# Designing a helical minibinder against tubulin-specific chaperone A

One tryptophan stands out on tubulin-specific chaperone A, here from a fungus of the Agaricomycetes: it is the only one in the chain, a broad aromatic surface on a protein otherwise crowded with charged side chains. This chaperone helps tubulin fold. The site studied here lies on its helices, where arginines and lysines sit among glutamates and aspartates, with a few greasy residues between them.

Every structure and binding effect described below comes from computer prediction; none has been measured in a laboratory.

Target sequence: MSEDNKVQAQLKRQLKIKTGIVQRYLKELALYKNETEDMQRKVDKLLADGVEGWDLKNARNMLEESKKMVPDTQGRLEKAVAELRDVTIQAKLDTGMHESEEYLKADEALEEAHL

Starting binder, a minibinder of 71 residues: DDDDDDDRRRFRTEQLRFRLRYLVFLFDDFIDAAEEFEDSGDDDDLDELIDYFDDFIDYARDVRDLIREIR

Modelled complex:
Amino acid sequence: MSEDNKVQAQLKRQLKIKTGIVQRYLKELALYKNETEDMQRKVDKLLADGVEGWDLKNARNMLEESKKMVPDTQGRLEKAVAELRDVTIQAKLDTGMHESEEYLKADEALEEAHL
Amino acid sequence: DDDDDDDRRRFRTEQLRFRLRYLVFLFDDFIDAAEEFEDSGDDDDLDELIDYFDDFIDYARDVRDLIREIR
């Protein structure tokens, strides 16, 4: 009985932590998609204005870095979602925690991620 | 012809803000990994904590190098 209570407490903390990670990655993904579009427009404007040299080189480097962050963040999100889902399944089967605040927030985050 | 240095400083400042924002997100990942390890005590979580810290350090070095190039 006391070991089951410790397991339930651990699952609640894992739900809270992993929910926060999913929520942050959703926010980061949206941010990098928008900034990639913004940086692309800046590069296009520099090219249209005939700008060369250091400023164009830096803008292109930032665009390339920003482009890499979108798929990198998506991959981190997918892994975080899978891990959160595994914990929700475990919590539901082992403890019946359907009505806990931690479980409900985890379920909301999984729905926002479209999984 | 006239204000190229001012335009370059403004553009470099925007680039620096972008990279610093990402560095903050990497630090938040590290803090979450530290919280997971504190909660579990598992060696797998310790390995992840080390990986997240290494990611933060590597990106911080890239940001430092960018700043030095601006000089």

The tryptophan is target Trp54. The starting binder has no reliably predicted placement on the target, so its contacts cannot yet be read. Each design below is compared with the reference, the best design so far.

## R19H, D39N and I70F

These mutations alter two positions in the binder's first helix, 19 and 39, and one in the loop near its end. What the old residues touch is unknown. Predicted binding is weaker, and the reference stays as it is. The new side chains have no dependable placement either, so the contacts offer no explanation.

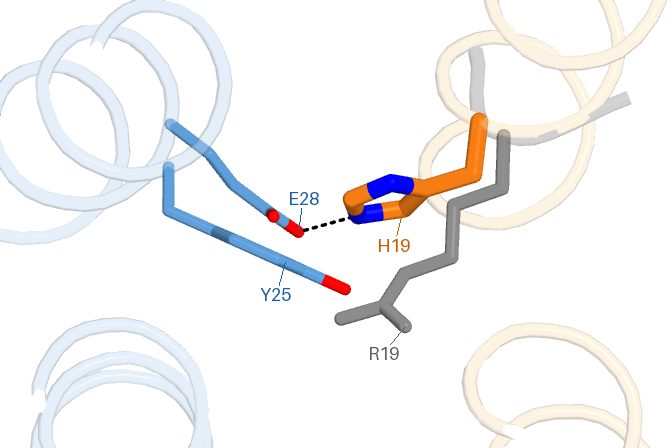
R19H, with the old side chain in gray, the new one in orange and target Tyr25 and Glu28 in blue. Dashes in these pictures mark polar contacts in a single prediction; a bond that most other predictions lack is treated as absent in the text.

## D7R

Near the start of helix 1, Asp7 gives way to arginine, reversing the charge. The old residue's surroundings are unresolved. Predicted affinity is about the same, and the reference is kept. With Arg7 also lacking a clear partner, the model cannot say whether the new charge meets anything.

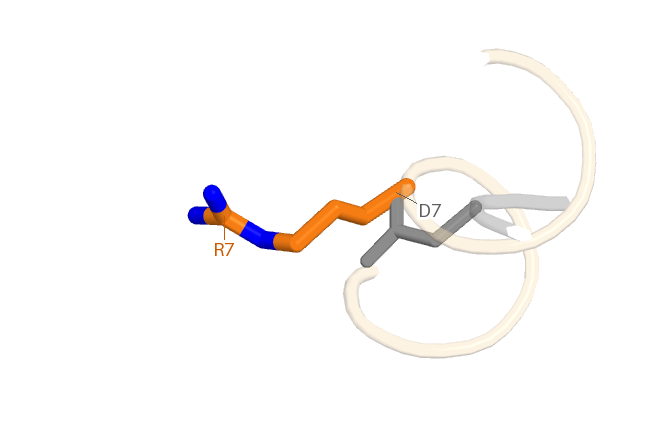
D7R, with no target residue close enough to be drawn.

## E14F

Here acidic Glu14, in helix 1, becomes a large aromatic residue. Its earlier contacts are unknown. The mutation is predicted to leave binding essentially unchanged, so it is not carried forward. Phe14 has no trustworthy pose, and the result remains unexplained.

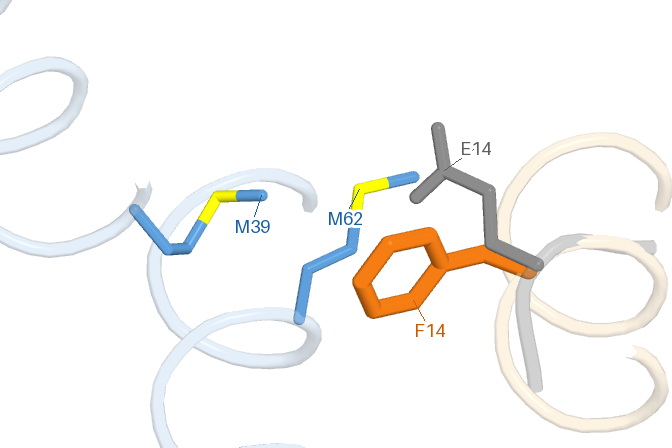
E14F, drawn with target Met39 and Met62.

## F18Q

Phe18, in the middle of helix 1, is replaced by glutamine. No contact can be assigned to the phenylalanine. Predicted binding is far stronger, and F18Q enters the reference. The binder now has a readable pose: the Gln18 side chain hydrogen-bonds to the backbone of target Met62 and rests against Met62 and Glu65. A likely reason is polarity, since phenylalanine's side chain cannot form such a hydrogen bond.

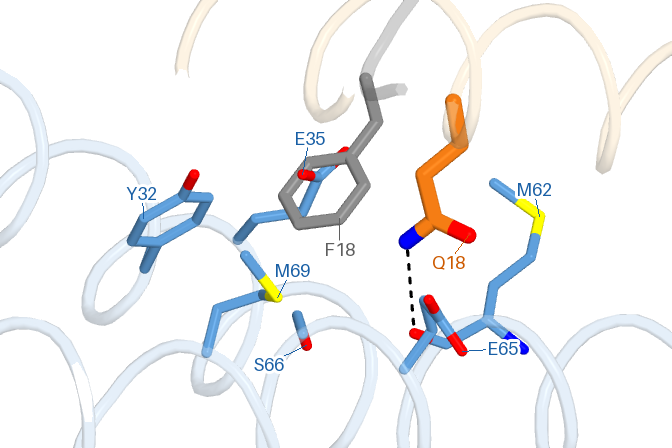
F18Q, drawn with target Tyr32, Glu35, Met62, Glu65, Ser66 and Met69.

## F11E, Q15Y and Y22F

All three residues lie on helix 1. In the reference, Phe11 covers target Trp54, Asp55 and Asn58; Gln15 hydrogen-bonds to Asn58; and Tyr22 nestles among Tyr32, Glu35, Glu65, Ser66 and Met69, with a hydrogen bond to Glu35. Together the mutations are predicted to impair binding severely, and the reference stands. The clear pose disappears. F11E may contribute by bringing a negative charge towards Asp55, but the three effects cannot be separated.

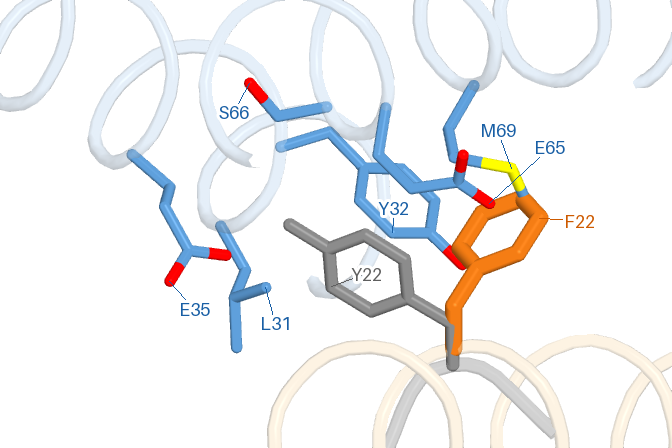
Y22F, drawn with target Leu31, Tyr32, Glu35, Glu65, Ser66 and Met69.

## R19H, F25S and E48D

Arg19 pairs with target Glu65, Phe25 covers Glu28, Leu31 and Tyr32, and Glu48, in helix 2, pairs with Lys79. Changing all three gives a design whose predicted affinity is far lower; none is kept. The binder shifts to a different pose, where His19 meets Arg24, Tyr25 and Glu28, and Asp48 pairs with Arg13. Ser25 holds no lasting contact, plausibly because it is too small to replace phenylalanine's surface.

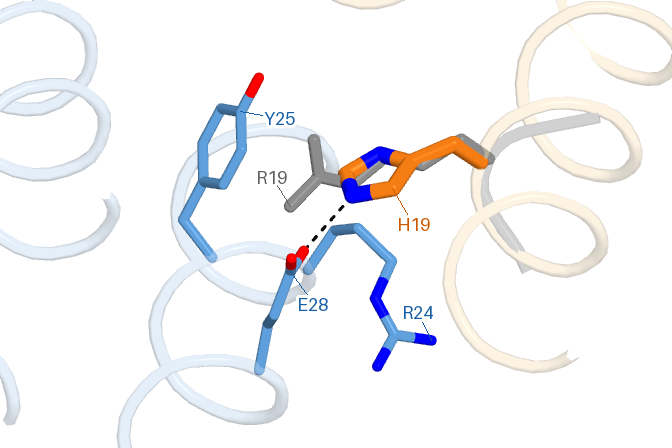
R19H, drawn with target Arg24, Tyr25 and Glu28.

## D7R, L26R and D55E

D7R returns, now with a pose to judge it by. Asp7 lies against target Trp54, Leu26 against Met69, and Asp55, in helix 2, forms a salt bridge with Arg76. This combination is predicted to stabilize the complex, and all three mutations join the reference. Arg7 pairs with target Asp55, while Arg26 pairs with Glu28 and hydrogen-bonds to Tyr32, despite lying near the like-charged Arg76. Binder Glu55 keeps its bridge to Arg76. The likely gain is better charge matching, though no single mutation can claim it.

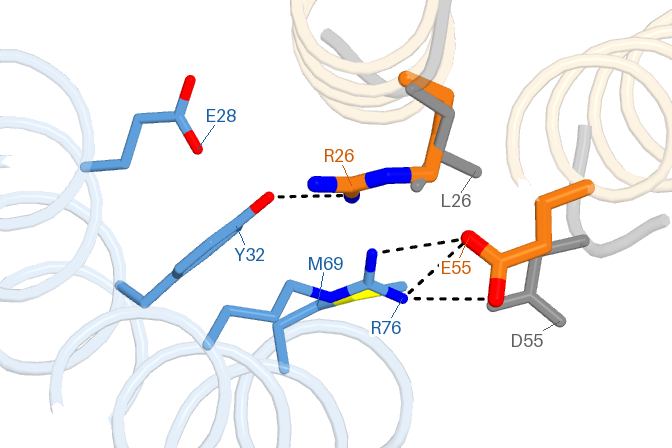
L26R and D55E, drawn with target Glu28, Tyr32, Met69 and Arg76.

## R10E

Arg10, in helix 1, has no steady contact with the target. Making it glutamate leaves predicted binding about level, and the reference is unchanged. Glu10 finds no steady partner either, which probably explains the small effect, although Arg26 loses its hydrogen bond to target Tyr32.

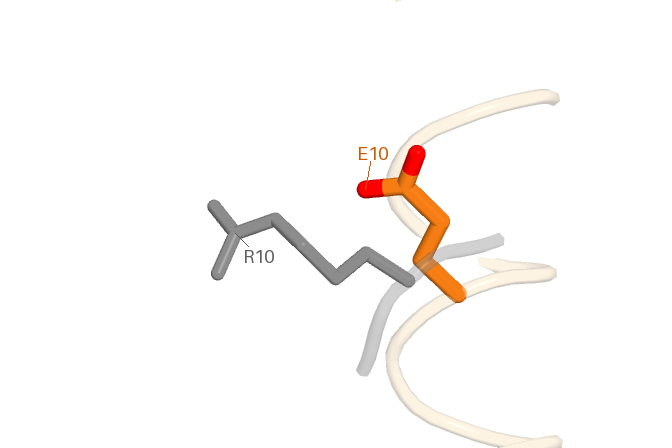
R10E, with no target residue close enough to be drawn.

## Q15N

Gln15 rests on target Met62, and asparagine shortens it while keeping the same amide group. Predicted affinity barely moves, so glutamine remains. Asn15 still touches Met62 and adds hydrogen bonds to Asn58 and Asn61, while binder Glu36 loses its contact with Ile17. The new bonds may simply be offset by losses elsewhere.

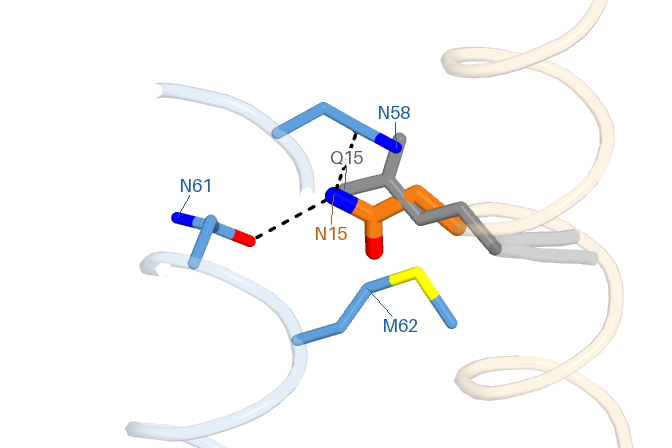
Q15N, drawn with target Asn58, Asn61 and Met62.

## F11P, D32Y and E55N

Phe11 covers target Lys42, Trp54, Asp55 and Asn58. Asp32, further along helix 1, touches Ile21 and pairs with Arg24, while Glu55 pairs with Arg76. Replacing them together is predicted to destabilize the complex strongly, and the reference is retained. Pro11 loses Trp54, though its backbone hydrogen-bonds to Asn58; Tyr32 lies against Gly20, Ile21 and Arg24; Asn55 has only a faint contact with Arg76. The loss of two negative charges facing arginines is a reasonable suspect, but proline may matter too.

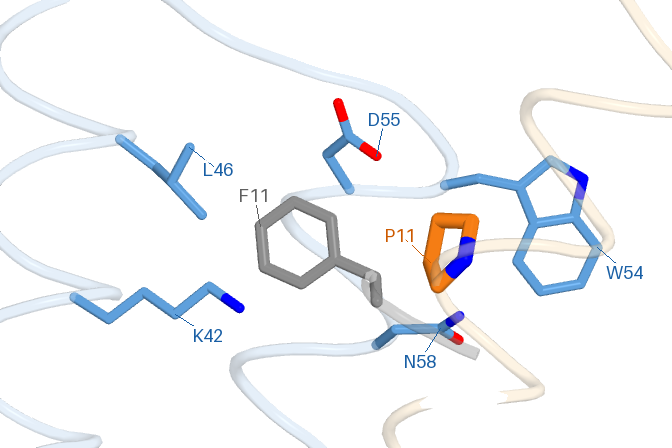
F11P, drawn with target Lys42, Leu46, Trp54, Asp55 and Asn58.

## R19Q, Y22R and D28A

Arg19 pairs with target Glu65. Tyr22 sits among Tyr32, Glu35, Glu65, Ser66 and Met69, and Asp28 touches Arg24 while lying close to like-charged Glu28. With all three changed, predicted binding is stronger, and the trio enters the reference. Gln19 hydrogen-bonds to Glu65; Arg22 forms salt bridges with Glu35 and Glu65 and a hydrogen bond to Ser66; Ala28 still touches Arg24. A positive charge between two glutamates probably helps, but the mutations are not tested apart. Gln18 now rests on Glu35 and has given up Met62.

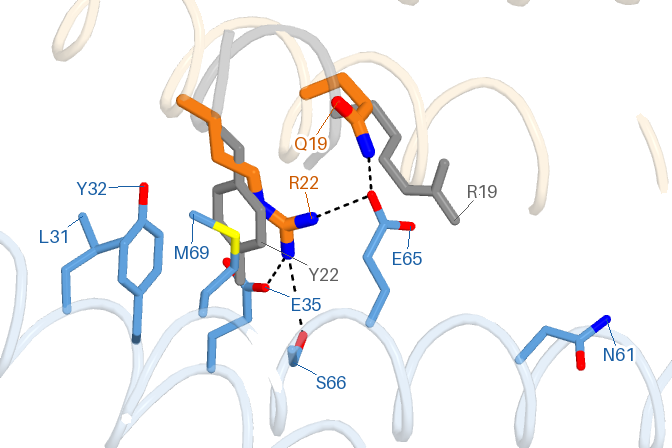
R19Q and Y22R, drawn with target Leu31, Tyr32, Glu35, Asn61, Glu65, Ser66 and Met69.

## Q18M, D29N and D32L

Gln18 touches target Glu35. Asp29 pairs with Arg24 and Arg76 and hydrogen-bonds to Tyr25, while Asp32 pairs with Arg24 and touches Ile21. The combined design is predicted to bind far more weakly, so the reference holds. Met18 gains Met39 and Met62, but Asn29 only grazes Arg24 and Tyr25, and Leu32 sits on Gly20 and Ile21. Losing two acids beside Arg24 at once is the likeliest cause.

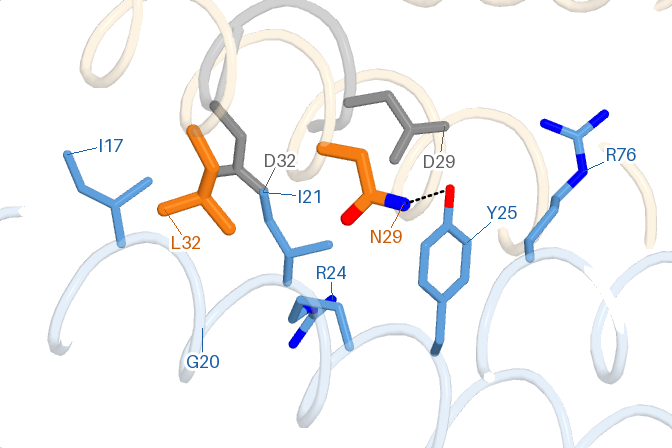
D29N and D32L, drawn with target Ile17, Gly20, Ile21, Arg24, Tyr25 and Arg76.

## R21L, R26K and D32L

Arg21 lies on target Leu31, Arg26 pairs with Glu28 near two target arginines, and Asp32 pairs with Arg24. Swapping all three is predicted to impair binding badly; nothing is carried forward. Leu21 has no steady contact, Lys26 loses Glu28 but stays near Arg76, and Leu32 touches Ile21 and Arg24 without a salt bridge. The shared thread is lost charge pairing, though the blame cannot be divided.

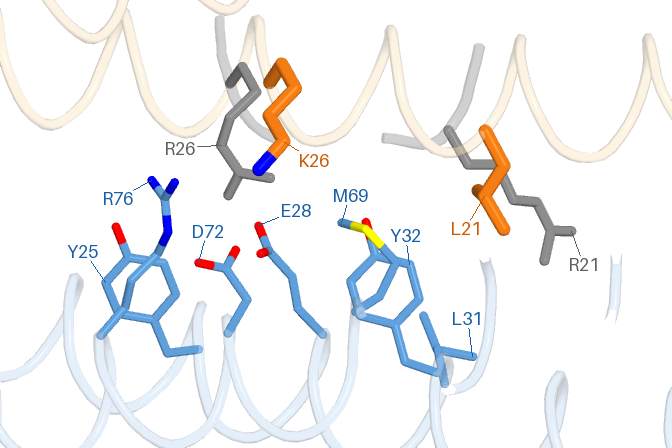
R21L and R26K, drawn with target Tyr25, Glu28, Leu31, Tyr32, Met69, Asp72 and Arg76.

## A28G, E36Q and E48K

Ala28 touches target Arg24. Glu36 rests on Ile17 and pairs with Lys18, yet lies near like-charged Glu83, and Glu48 only brushes Lys79. After these mutations predicted affinity is much the same, and the reference remains. Gly28 keeps a trace of Arg24, Gln36 hydrogen-bonds to Gln14, and Lys48 grazes Glu83. At position 36, the lost salt bridge may be balanced by the new hydrogen bond and the relief from Glu83.

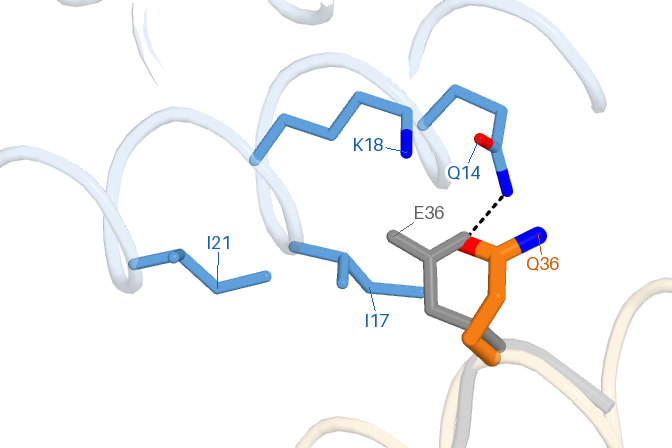
E36Q, drawn with target Gln14, Ile17, Lys18 and Ile21.

## R7G, F25W and D29N

Arg7 pairs with target Asp55, Phe25 covers Arg24 and Glu28, and Asp29 pairs with Arg24 and Arg76. The triple change is predicted to destabilize the complex drastically, and the reference is untouched. No reliable pose remains for the new residues. Two charged partners vanish together, which may be enough, but the larger Trp25 cannot be cleared or blamed.

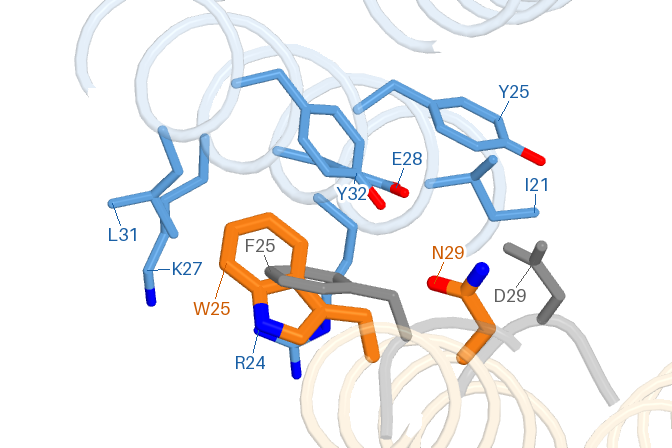
F25W and D29N, drawn with target Ile21, Arg24, Tyr25, Lys27, Glu28, Leu31 and Tyr32.

## Q18I

Gln18, touching target Glu35, becomes greasy isoleucine. Predicted binding holds steady, so glutamine stays. Ile18 makes only light contact with Glu35, Met39 and Met62, while Glu48 picks up a salt bridge with Lys79. Gln18 no longer has its hydrogen bond to Met62 in this reference, so there is probably less polarity to lose.

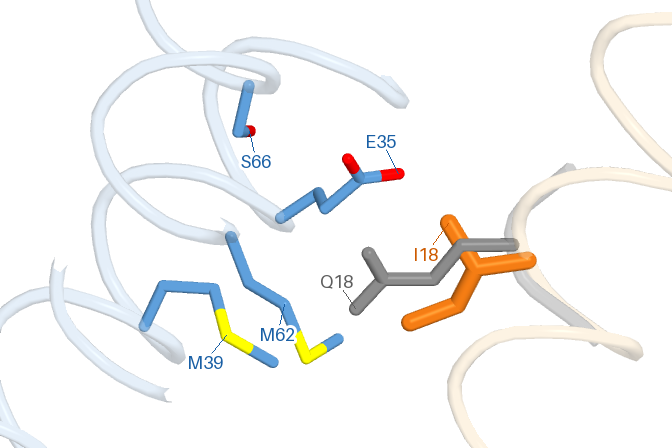
Q18I, drawn with target Glu35, Met39, Met62 and Ser66.

## R17E, A28G and D32N

Arg17 has no steady target contact, Ala28 touches Arg24, and Asp32 pairs with Arg24 while resting on Ile21. This design shows no clear change in predicted affinity, and the reference is kept. Glu17 also lacks a steady partner, Gly28 grazes Arg24, and Asn32 keeps Ile21 and hydrogen-bonds to Arg24. Asparagine's polarity may partly stand in for the lost charge.

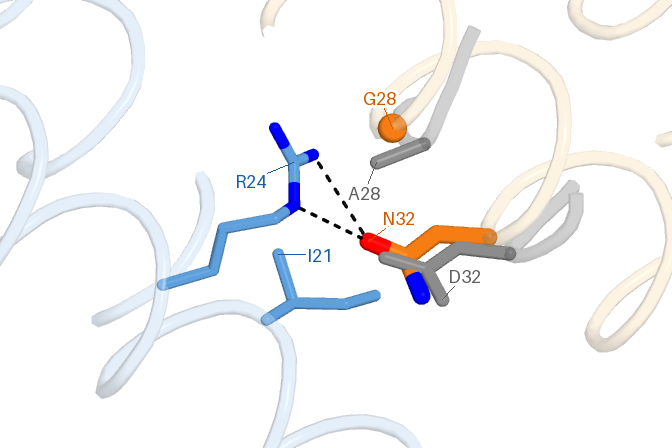
A28G and D32N, drawn with target Ile21 and Arg24.

## The best design

The final reference carries D7R, F18Q, R19Q, Y22R, L26R, D28A and D55E. Its predicted binding is far stronger than that of the starting binder.

Final binder: DDDDDDRRRRFRTEQLRQQLRRLVFRFADFIDAAEEFEDSGDDDDLDELIDYFDEFIDYARDVRDLIREIR

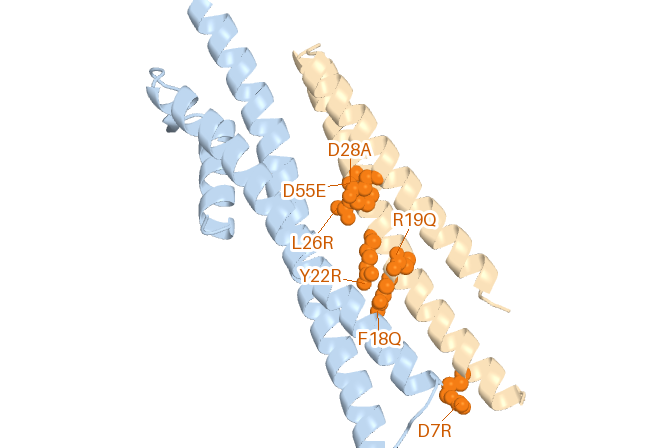
The whole final complex, with the target in pale blue, the binder in pale orange and the side chains that differ from the start as orange spheres.

## What this target wants from a binder

The predictions favor a first helix whose charges answer the target's own. Arginines suit positions 7, 22 and 26, facing target Asp55, the Glu35 and Glu65 pair, and Glu28. Acids suit positions 29 and 32, near Arg24, and position 55 in helix 2, near Arg76. At 32, asparagine is tolerated in one combination, whereas leucine and tyrosine appear only in much weaker designs.

Phenylalanine looks worth keeping at 11, over Trp54, and at 25, beside Arg24 and Glu28. Every replacement tried there falls in a much weaker design, always with other mutations, so the case is suggestive.

Position 18 depends on context: glutamine is a large predicted gain over phenylalanine at the start, yet isoleucine later matches it. Position 28 accepts alanine or glycine, and positions 10 and 15 tolerate the single changes tried.

What to avoid, on these predictions, is stripping several charged partners at once, above all the acids near Arg24, or giving up the aromatic surface over Trp54.